# A minibinder on the strands and loops of a Bodo saltans protein

The target was a heavy metal-binding domain-containing protein from Bodo saltans, possibly just one domain of it.

Target sequence: MGNVPPSGFTLPTQVGRVTVSTRSEPIGAFAVQREVGLVFGSSRAYNSQERGTGPQVHINEALQMMVAEAEKLGANAILSVHVEFKDYGQQWAICQVYGTATLVGPR

Starting binder, 67 residues: MSRSELERELVRLERELARIARRYGMRSFSPRDPPPDPDMPPGAAPAFIGEFARVQMRYARALARLA

Co-folded model of the target and the binder:
């Protein structure tokens, strides 16, 4: 089913210059200094009837787009990241991600 | 965002969906529901879905914030 999270996938903690996290707060001695805004990414649509390509490829593609948006806004982190898979018709699917672009730094 | 700002954003996003749909020859669409199997050349369907789904995601997030 298209809504089951892929097993074995771990979100990378760093994509380019941007930290990526499902947490709403940074770890360690860092704090959110400013929220920049909501950012989004998506994969290209893929054939949902094919089973040869793992979901990691689609997640990575979506993350790259979201990170590029965050970088354009001057963010160094994206927090509260969510990953969703959506069906389009009977043969297409897309991976979508969104999160809160932020500027994090030492407290 | 205020409620009125979110409502204006939804209108803007719906207009953007209409522009994308028109560019790819779709005569009707739903802001919330994916279109049924797109009736277009095989090479165009993934591009249409990608553009349309991105705007739909923003629409869904804005709508959720109004709730």
């Amino acid at each position: 089913m298209g809504n089951v999270p892929p097993s074995g996938f771990t979100l990378p903690t760093q994509v380019g210059r941007v930290t990526v996290s499902t947490r709403s707060e940074p770890i360690g001695a860092f704090a959110v200094q400013r929220e920049v805004g909501l950012v989004f990414g998506s994969s290209r649509a893929y054939n949902s009837q094919e089973r040869g390509t793992g979901p990691q490829v689609h997640i990575n593609e979506a993350l790259q787009m979201m990170v590029a948006e965050a970088e354009k806004l001057g963010a160094n982190a994206i927090l509260s990241v969510h990953v969703e898979f959506k069906d389009y018709g009977q043969q297409w699917a897309i991976c979508q991600v969104y999160g809160t672009a932020t500027l994090v730094g030492p407290r | 965002m205020s409620r009125s700002e979110l409502e204006r954003e939804l209108v803007r996003l719906e207009r953007e969906l209409a522009r994308i749909a028109r560019r790819y020859g779709m005569r009707s669409f739903s802001p919330r529901d994916p279109p049924p199997d797109p009736d277009m050349p095989p090479g165009a369907a993934p591009a249409f879905i990608g553009e349309f789904a991105r705007v739909q995601m923003r629409y869904a997030r804005a709508l959720a914030r109004l709730a």

All structures and binding outcomes here came from computation, not experiment.

The binder's second helix lay across the target's strands. Its Ala45, Pro46 and Ile49 packed on target Trp92, while its Met57, Arg58 and Arg61 covered target Phe40. From a binder loop, Pro34 and Pro35 rested on target Tyr88, and Asp37 hydrogen-bonded to the backbone of target Gln90.

## The binder loop and the Phe40 patch

The first trial swapped binder Pro38, which only grazed target Trp92, to Asp. With this swap, the binder was expected to bind much more tightly, and it became the running best. Asp38 made no steady contact, but binder Arg32 and Pro34 reached target Lys86, and binder Met40 met target Tyr88. Removing a rigid proline may have let the loop settle.

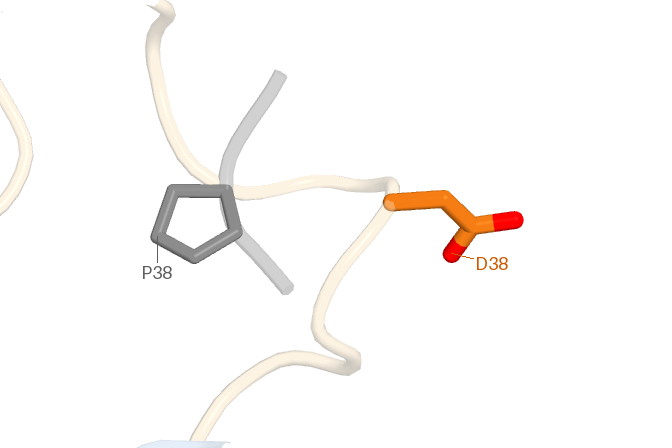
Binder Pro38 to Asp, with the old binder laid onto the new pose; close-ups show old side chains in gray, new ones in orange and any nearby target residues in blue. Only one of the repeated predictions is pictured each time, with dashes for its possible hydrogen bonds; a bond that most other predictions lack is treated as absent in the text.

Next came binder Pro34 to Leu, Pro35 to Trp, Arg58 to His and Arg61 to Trp. The prolines had touched target Tyr88 and the arginines target Phe40, with Arg58 also salt-bridged to target Glu69. This variant lost much of its predicted affinity. It had no reliable pose, so no single swap could be blamed.

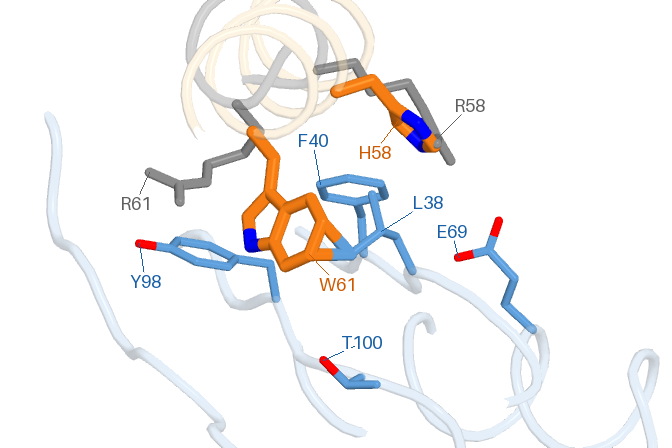
Binder Arg61 to Trp and Arg58 to His, near target Leu38, Phe40, Glu69 and Tyr98.

Another trial combined binder Asp33 to Asn, Asp37 to Asn, Ile49 to Gln and Arg61 to His. Asp33 had no steady partner, Asp37 held target Gly89 and Gln90, Ile49 touched target Ala45, Tyr88 and Trp92, and Arg61 lay on target Leu38, Phe40 and Tyr98. In the model, these swaps appeared to impair binding severely. The placement was uncertain, though a polar glutamine plausibly suited the aromatic rings poorly.

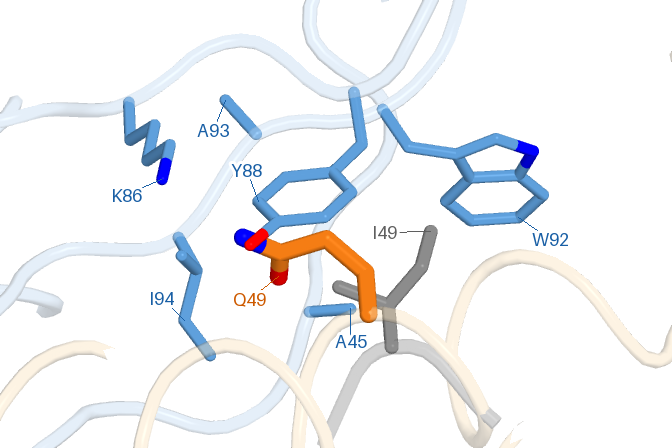
Binder Ile49 to Gln, laid onto the earlier pose, near target Ala45, Tyr88, Trp92 and Ile94.

## The middle of the helix

Binder Gly50 to Asn was paired with Ala53 to Asn. Gly50 had brushed target Ile94, while Ala53 packed on target Tyr88 and Ile94. What followed for predicted binding was impairment. Asn50 reached target Arg44 and the backbone of target Ala45. Asn53 hydrogen-bonded to target Ser42 and Gln96 but left Tyr88, and binder Asp37 lost its bond to target Gln90. The new bonds apparently did not repay these losses.

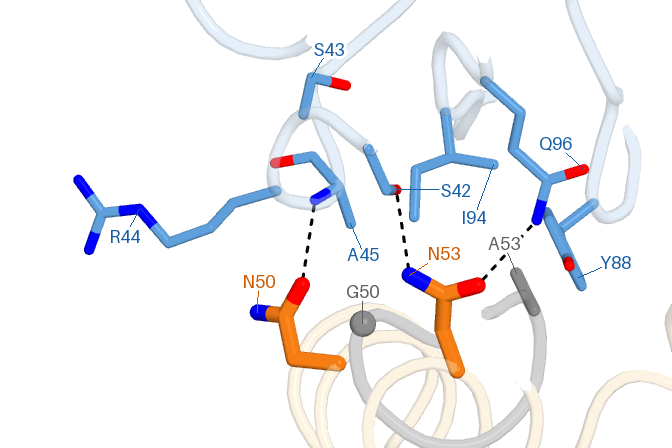
Binder Ala53 to Asn and Gly50 to Asn, near target Ser42, Arg44, Ala45, Ile94 and Gln96.

Binder Gly50 to Asn was then tried with Pro36 to Asp, at a position with no steady contact. What the pair did was boost predicted binding, and both were carried forward. Asn50 again packed on target Arg44 and bonded to the backbone of target Ala45, while Asp36 stayed free. The amide's reach was a plausible cause, although neither swap was tested alone.

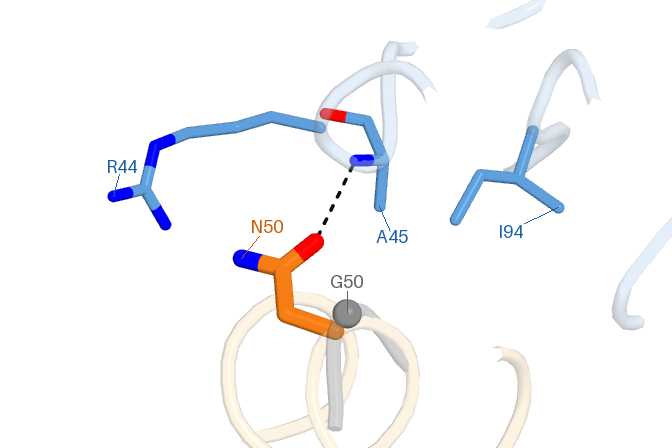
Binder Gly50 to Asn, near target Arg44, Ala45 and Ile94.

The next trial made binder Ile49 to Arg, Asn50 to Lys, Ala53 to Ile and Arg61 to Ser. The old residues had contacted target Trp92, Arg44, Ile94 and Phe40, respectively, among others. Carrying these swaps, the binder formed a modelled interaction far weaker than that of the running best. No dependable pose emerged; extra positive charge near target Arg44 may have contributed.

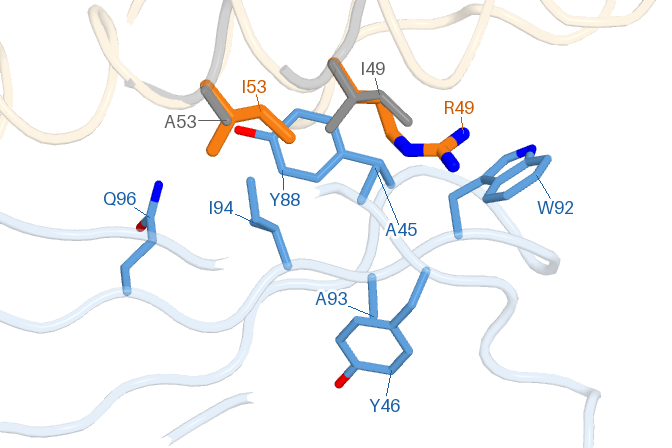
Binder Ile49 to Arg and Ala53 to Ile, laid onto the earlier pose, near target Tyr88, Trp92 and Ile94.

Binder Ala53, against target Tyr88 and Ile94, was then swapped to Asn alone. The binder was expected to bind less tightly. Asn53 bonded to target Ser42 but left Tyr88, and binder Arg54 lost its own bond to Ser42. The larger side chain probably crowded this spot and displaced a neighbor.

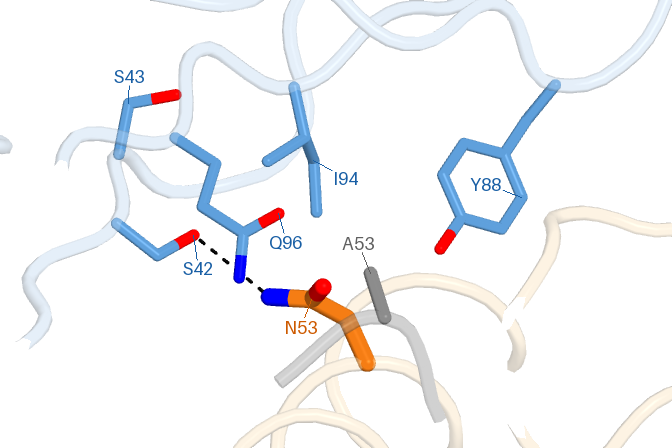
Binder Ala53 to Asn, near target Ser42, Tyr88, Ile94 and Gln96.

Binder Ile49 to Phe, Asn50 to Asp and Arg61 to Val altered the residues on target Trp92, Arg44 and Phe40, respectively. Predicted affinity fell sharply. Phe49 kept the target's aromatic rings but lost its Ala45, and Val61 no longer reached target Leu38. Asp50 hardly met the target, perhaps because a carboxylate cannot donate a hydrogen bond as an amide can.

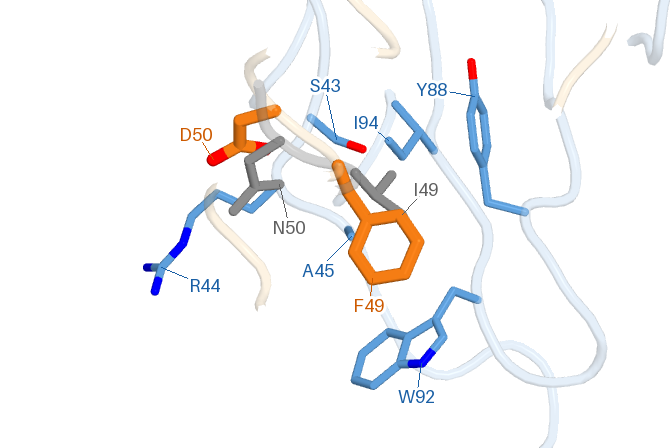
Binder Ile49 to Phe and Asn50 to Asp, near target Arg44, Ala45, Tyr88 and Trp92.

## Around Tyr88 and Ser42

Binder Asp37 to Thr, Pro46 to Glu and Gln56 to Asn came together. Asp37 had held target Gly89 and Gln90, Pro46 lay on target Trp92, and Gln56 hydrogen-bonded to target Tyr88. The modelled changes appeared to impair binding. Thr37 paired with the Tyr88 backbone and Glu46 stayed on Trp92, but the pose shifted and binder Ala53 lost its packing. Asn56 was probably too short to reach Tyr88.

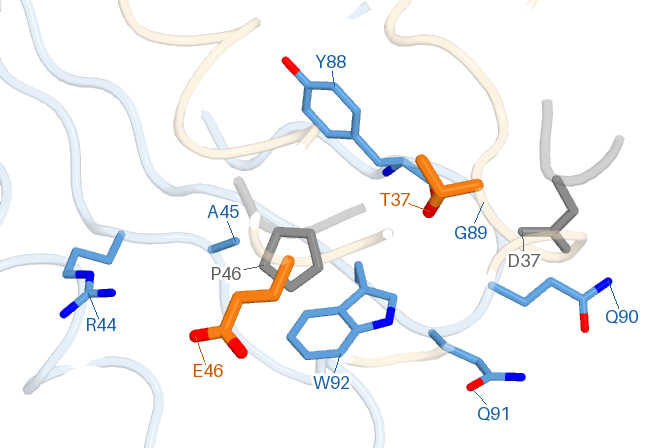
Binder Asp37 to Thr and Pro46 to Glu, near target Tyr88, Gly89, Gln90 and Trp92.

The binder was next changed by Met40 to Leu, Ala53 to Asn, Arg54 to Glu and Arg58 to Glu. Met40 and Ala53 had touched target Tyr88, Arg54 target Ser42 and Met65, and Arg58 target Phe40 and Glu69. Weaker predicted binding followed. Leu40 kept its contact, but neither glutamate found a steady partner. Target Glu69 may have repelled Glu58, though Asn53 was already unfavorable alone.

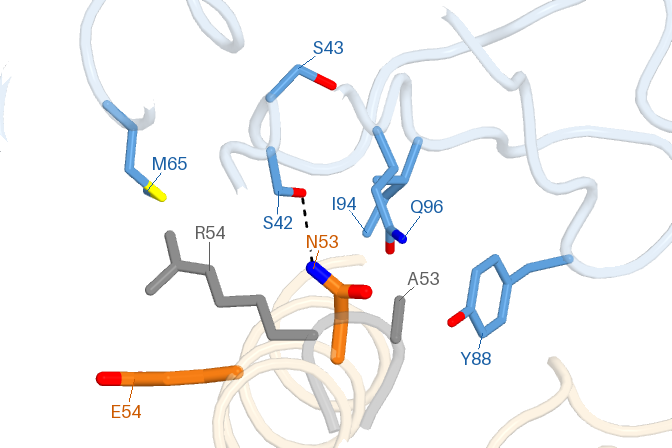
Binder Ala53 to Asn and Arg54 to Glu, near target Ser42, Met65 and Ile94.

Another trial made binder Pro34 to Met, Pro46 to Trp, Gln56 to Met and Arg61 to Tyr. Pro34 and Gln56 had contacted target Tyr88, Pro46 target Trp92, and Arg61 the Phe40 patch. These swaps greatly reduced predicted binding. Met34 and Tyr61 kept the old partners, and Trp46 added target Arg44 and Ala45. However, Met56 made no steady contact and the loop's hold on target Gly89 and Gln90 slipped, which likely outweighed the added packing.

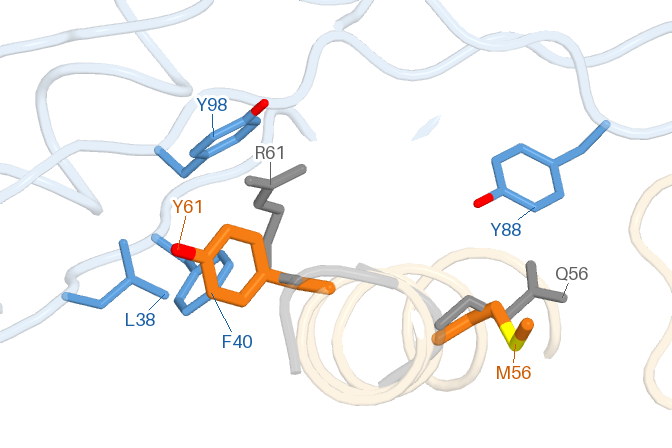
Binder Arg61 to Tyr and Gln56 to Met, near target Leu38, Phe40, Tyr88 and Tyr98.

Binder Asp37 to Thr returned with Pro42 to Asp, Ala53 to Ser and Met57 to Leu. Asp37 had held target Gln90, Pro42 was free, Ala53 sat on target Tyr88 and Ile94, and Met57 on target Phe40 and Gln96. The modelled interaction was stronger than that of the running best, and all four swaps were kept. Thr37 bonded to the Tyr88 backbone, binder Asp38 took over Gln90, and Leu57 covered target Phe40, Gly41 and Ser42. Asp42 and Ser53 made only glancing contact, and binder Arg58 lost its salt bridge. A better-anchored loop may explain the gain, but Thr37 had not sufficed in its earlier combination.

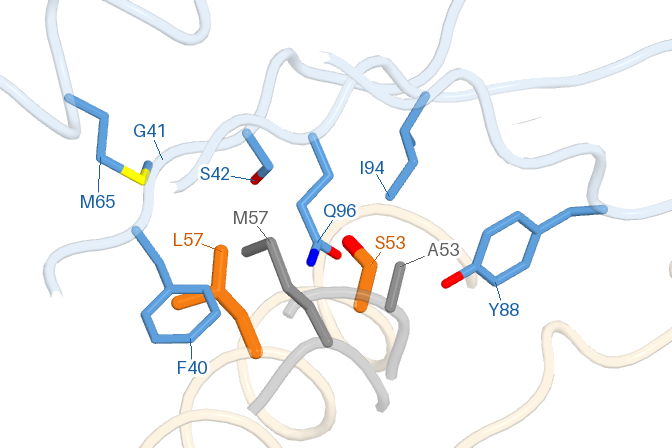
Binder Met57 to Leu and Ala53 to Ser, near target Phe40, Gly41, Ser42, Tyr88 and Ile94.

## The helix ends and the loop beside Trp92

Binder Ala45 to Ile, Arg54 to Lys, Ala60 to Leu and Arg65 to Tyr were tried together. Ala45 had packed on target Trp92 and Arg54 on target Met65, with bonds to target Ser42 and Ser43; the other two only skimmed the Phe40 patch. The binder was expected to bind far less tightly. Ile45 stayed on Trp92 and Tyr65 bonded to the backbone of target Leu38, but Lys54 held nothing steadily, perhaps for lack of arginine's multiple donors. Binder Thr37 also lost its backbone pairing.

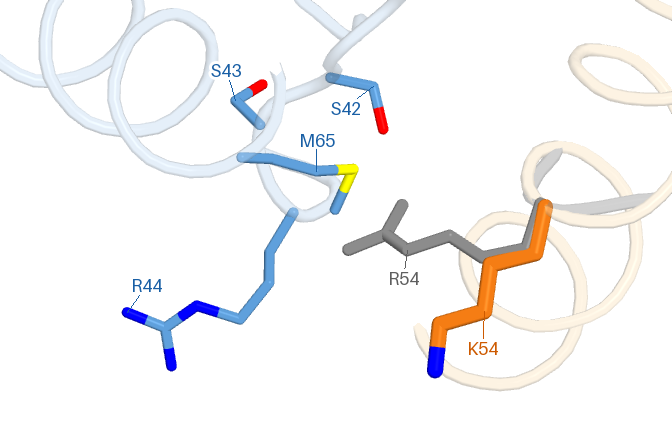
Binder Arg54 to Lys, near target Ser42, Ser43, Arg44 and Met65.

Binder Ala45, on target Trp92, was swapped to Leu alone. This variant lost a great deal of predicted affinity. Leu45 still touched Trp92, but binder Thr37 lost all its contacts with target Tyr88. As with isoleucine, extra bulk here seemed to push the loop away.

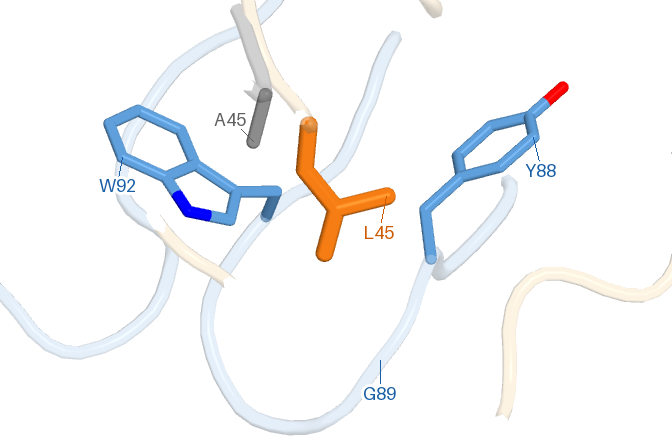
Binder Ala45 to Leu, near target Tyr88, Gly89 and Trp92.

Binder Pro35 to Arg and Asp42 to Gln replaced one residue resting on target Tyr88 and another grazing target Gln91 and Trp92. Modelled binding appeared to suffer badly. Neither new residue made steady contact, and the backbone pairing of binder Thr37 disappeared, suggesting another disturbed loop.

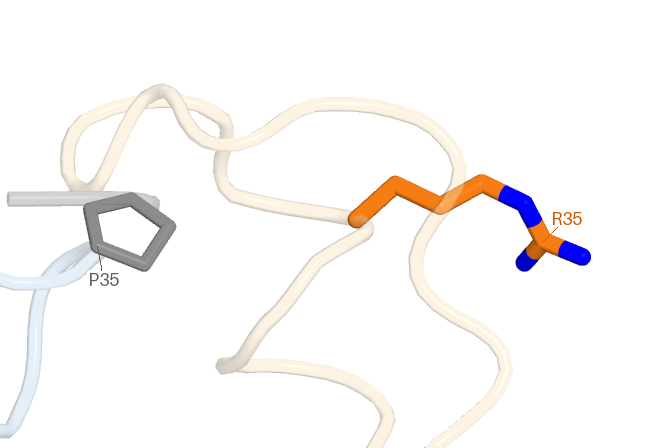
Binder Pro35 to Arg, with the old binder laid onto the new pose.

Binder Pro35, on target Tyr88, was then changed to Ala. The prediction was no net effect, so the running best stood. Ala35 only brushed Tyr88, but binder Thr37 kept its hydrogen bonds and binder Arg61 and Arg65 reached target Glu69. The proline ring seemed dispensable.

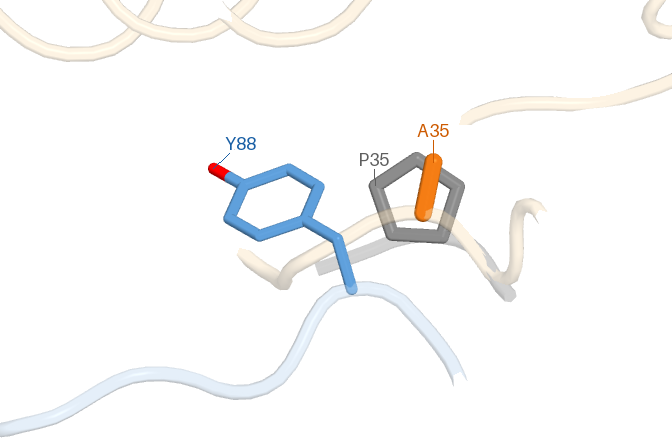
Binder Pro35 to Ala, near target Tyr88.

Binder Pro35 to Ala was also combined with Pro46 to Glu and Ala60 to Leu. The old residues had touched target Tyr88, Trp92 and, faintly, Phe40. The set boosted predicted binding and was kept. Glu46 stayed on Trp92, where binder Asp42 joined it, and Leu60 packed on Phe40. Since Ala35 alone was neutral, the gain probably involved one or both of the others, though each had also appeared in a losing set.

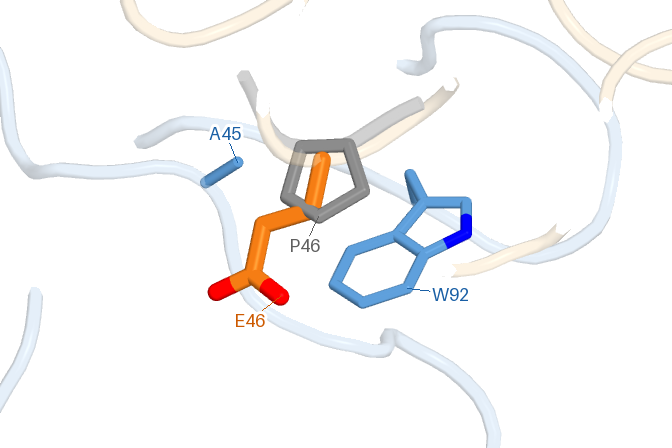
Binder Pro46 to Glu, near target Ala45 and Trp92.

## What the target wants

That last variant was the best overall, with a confidently modelled interface and far stronger predicted binding than the start.

Final sequence: MSRSELERELVRLERELARIARRYGMRSFSPRDPADTDDMPDGAAEAFINEFSRVQLRYLRALARLA

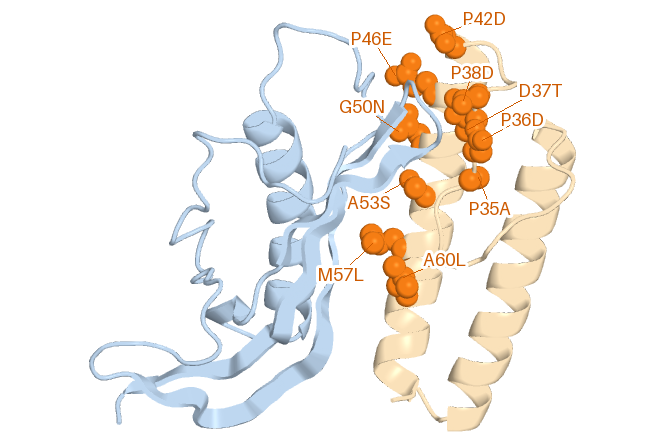
The final complex, with the target pale blue, the binder pale orange and side chains that differ from the start as orange spheres.

The predictions favored a binder loop anchored to the target's backbone, with Thr37 on target Tyr88 and Asp38 on target Gln90. Binder Ala45 and Ile49 supplied compact nonpolar packing on target Trp92, while binder Leu57 and Leu60 covered target Phe40. Around these sat the binder's hydrogen-bonding residues: Asn50 at the backbone of target Ala45, Arg54 at target Ser42 and Ser43, Gln56 at target Tyr88, and Arg61 at target Phe40 and Glu69.

The predictions most clearly disfavored bulk at binder position 45 and Asn at 53, where the smaller Ala or Ser was accommodated. Every set replacing binder Ile49, Arg54, Gln56 or Arg61 also fared worse, although none of those swaps was tested alone.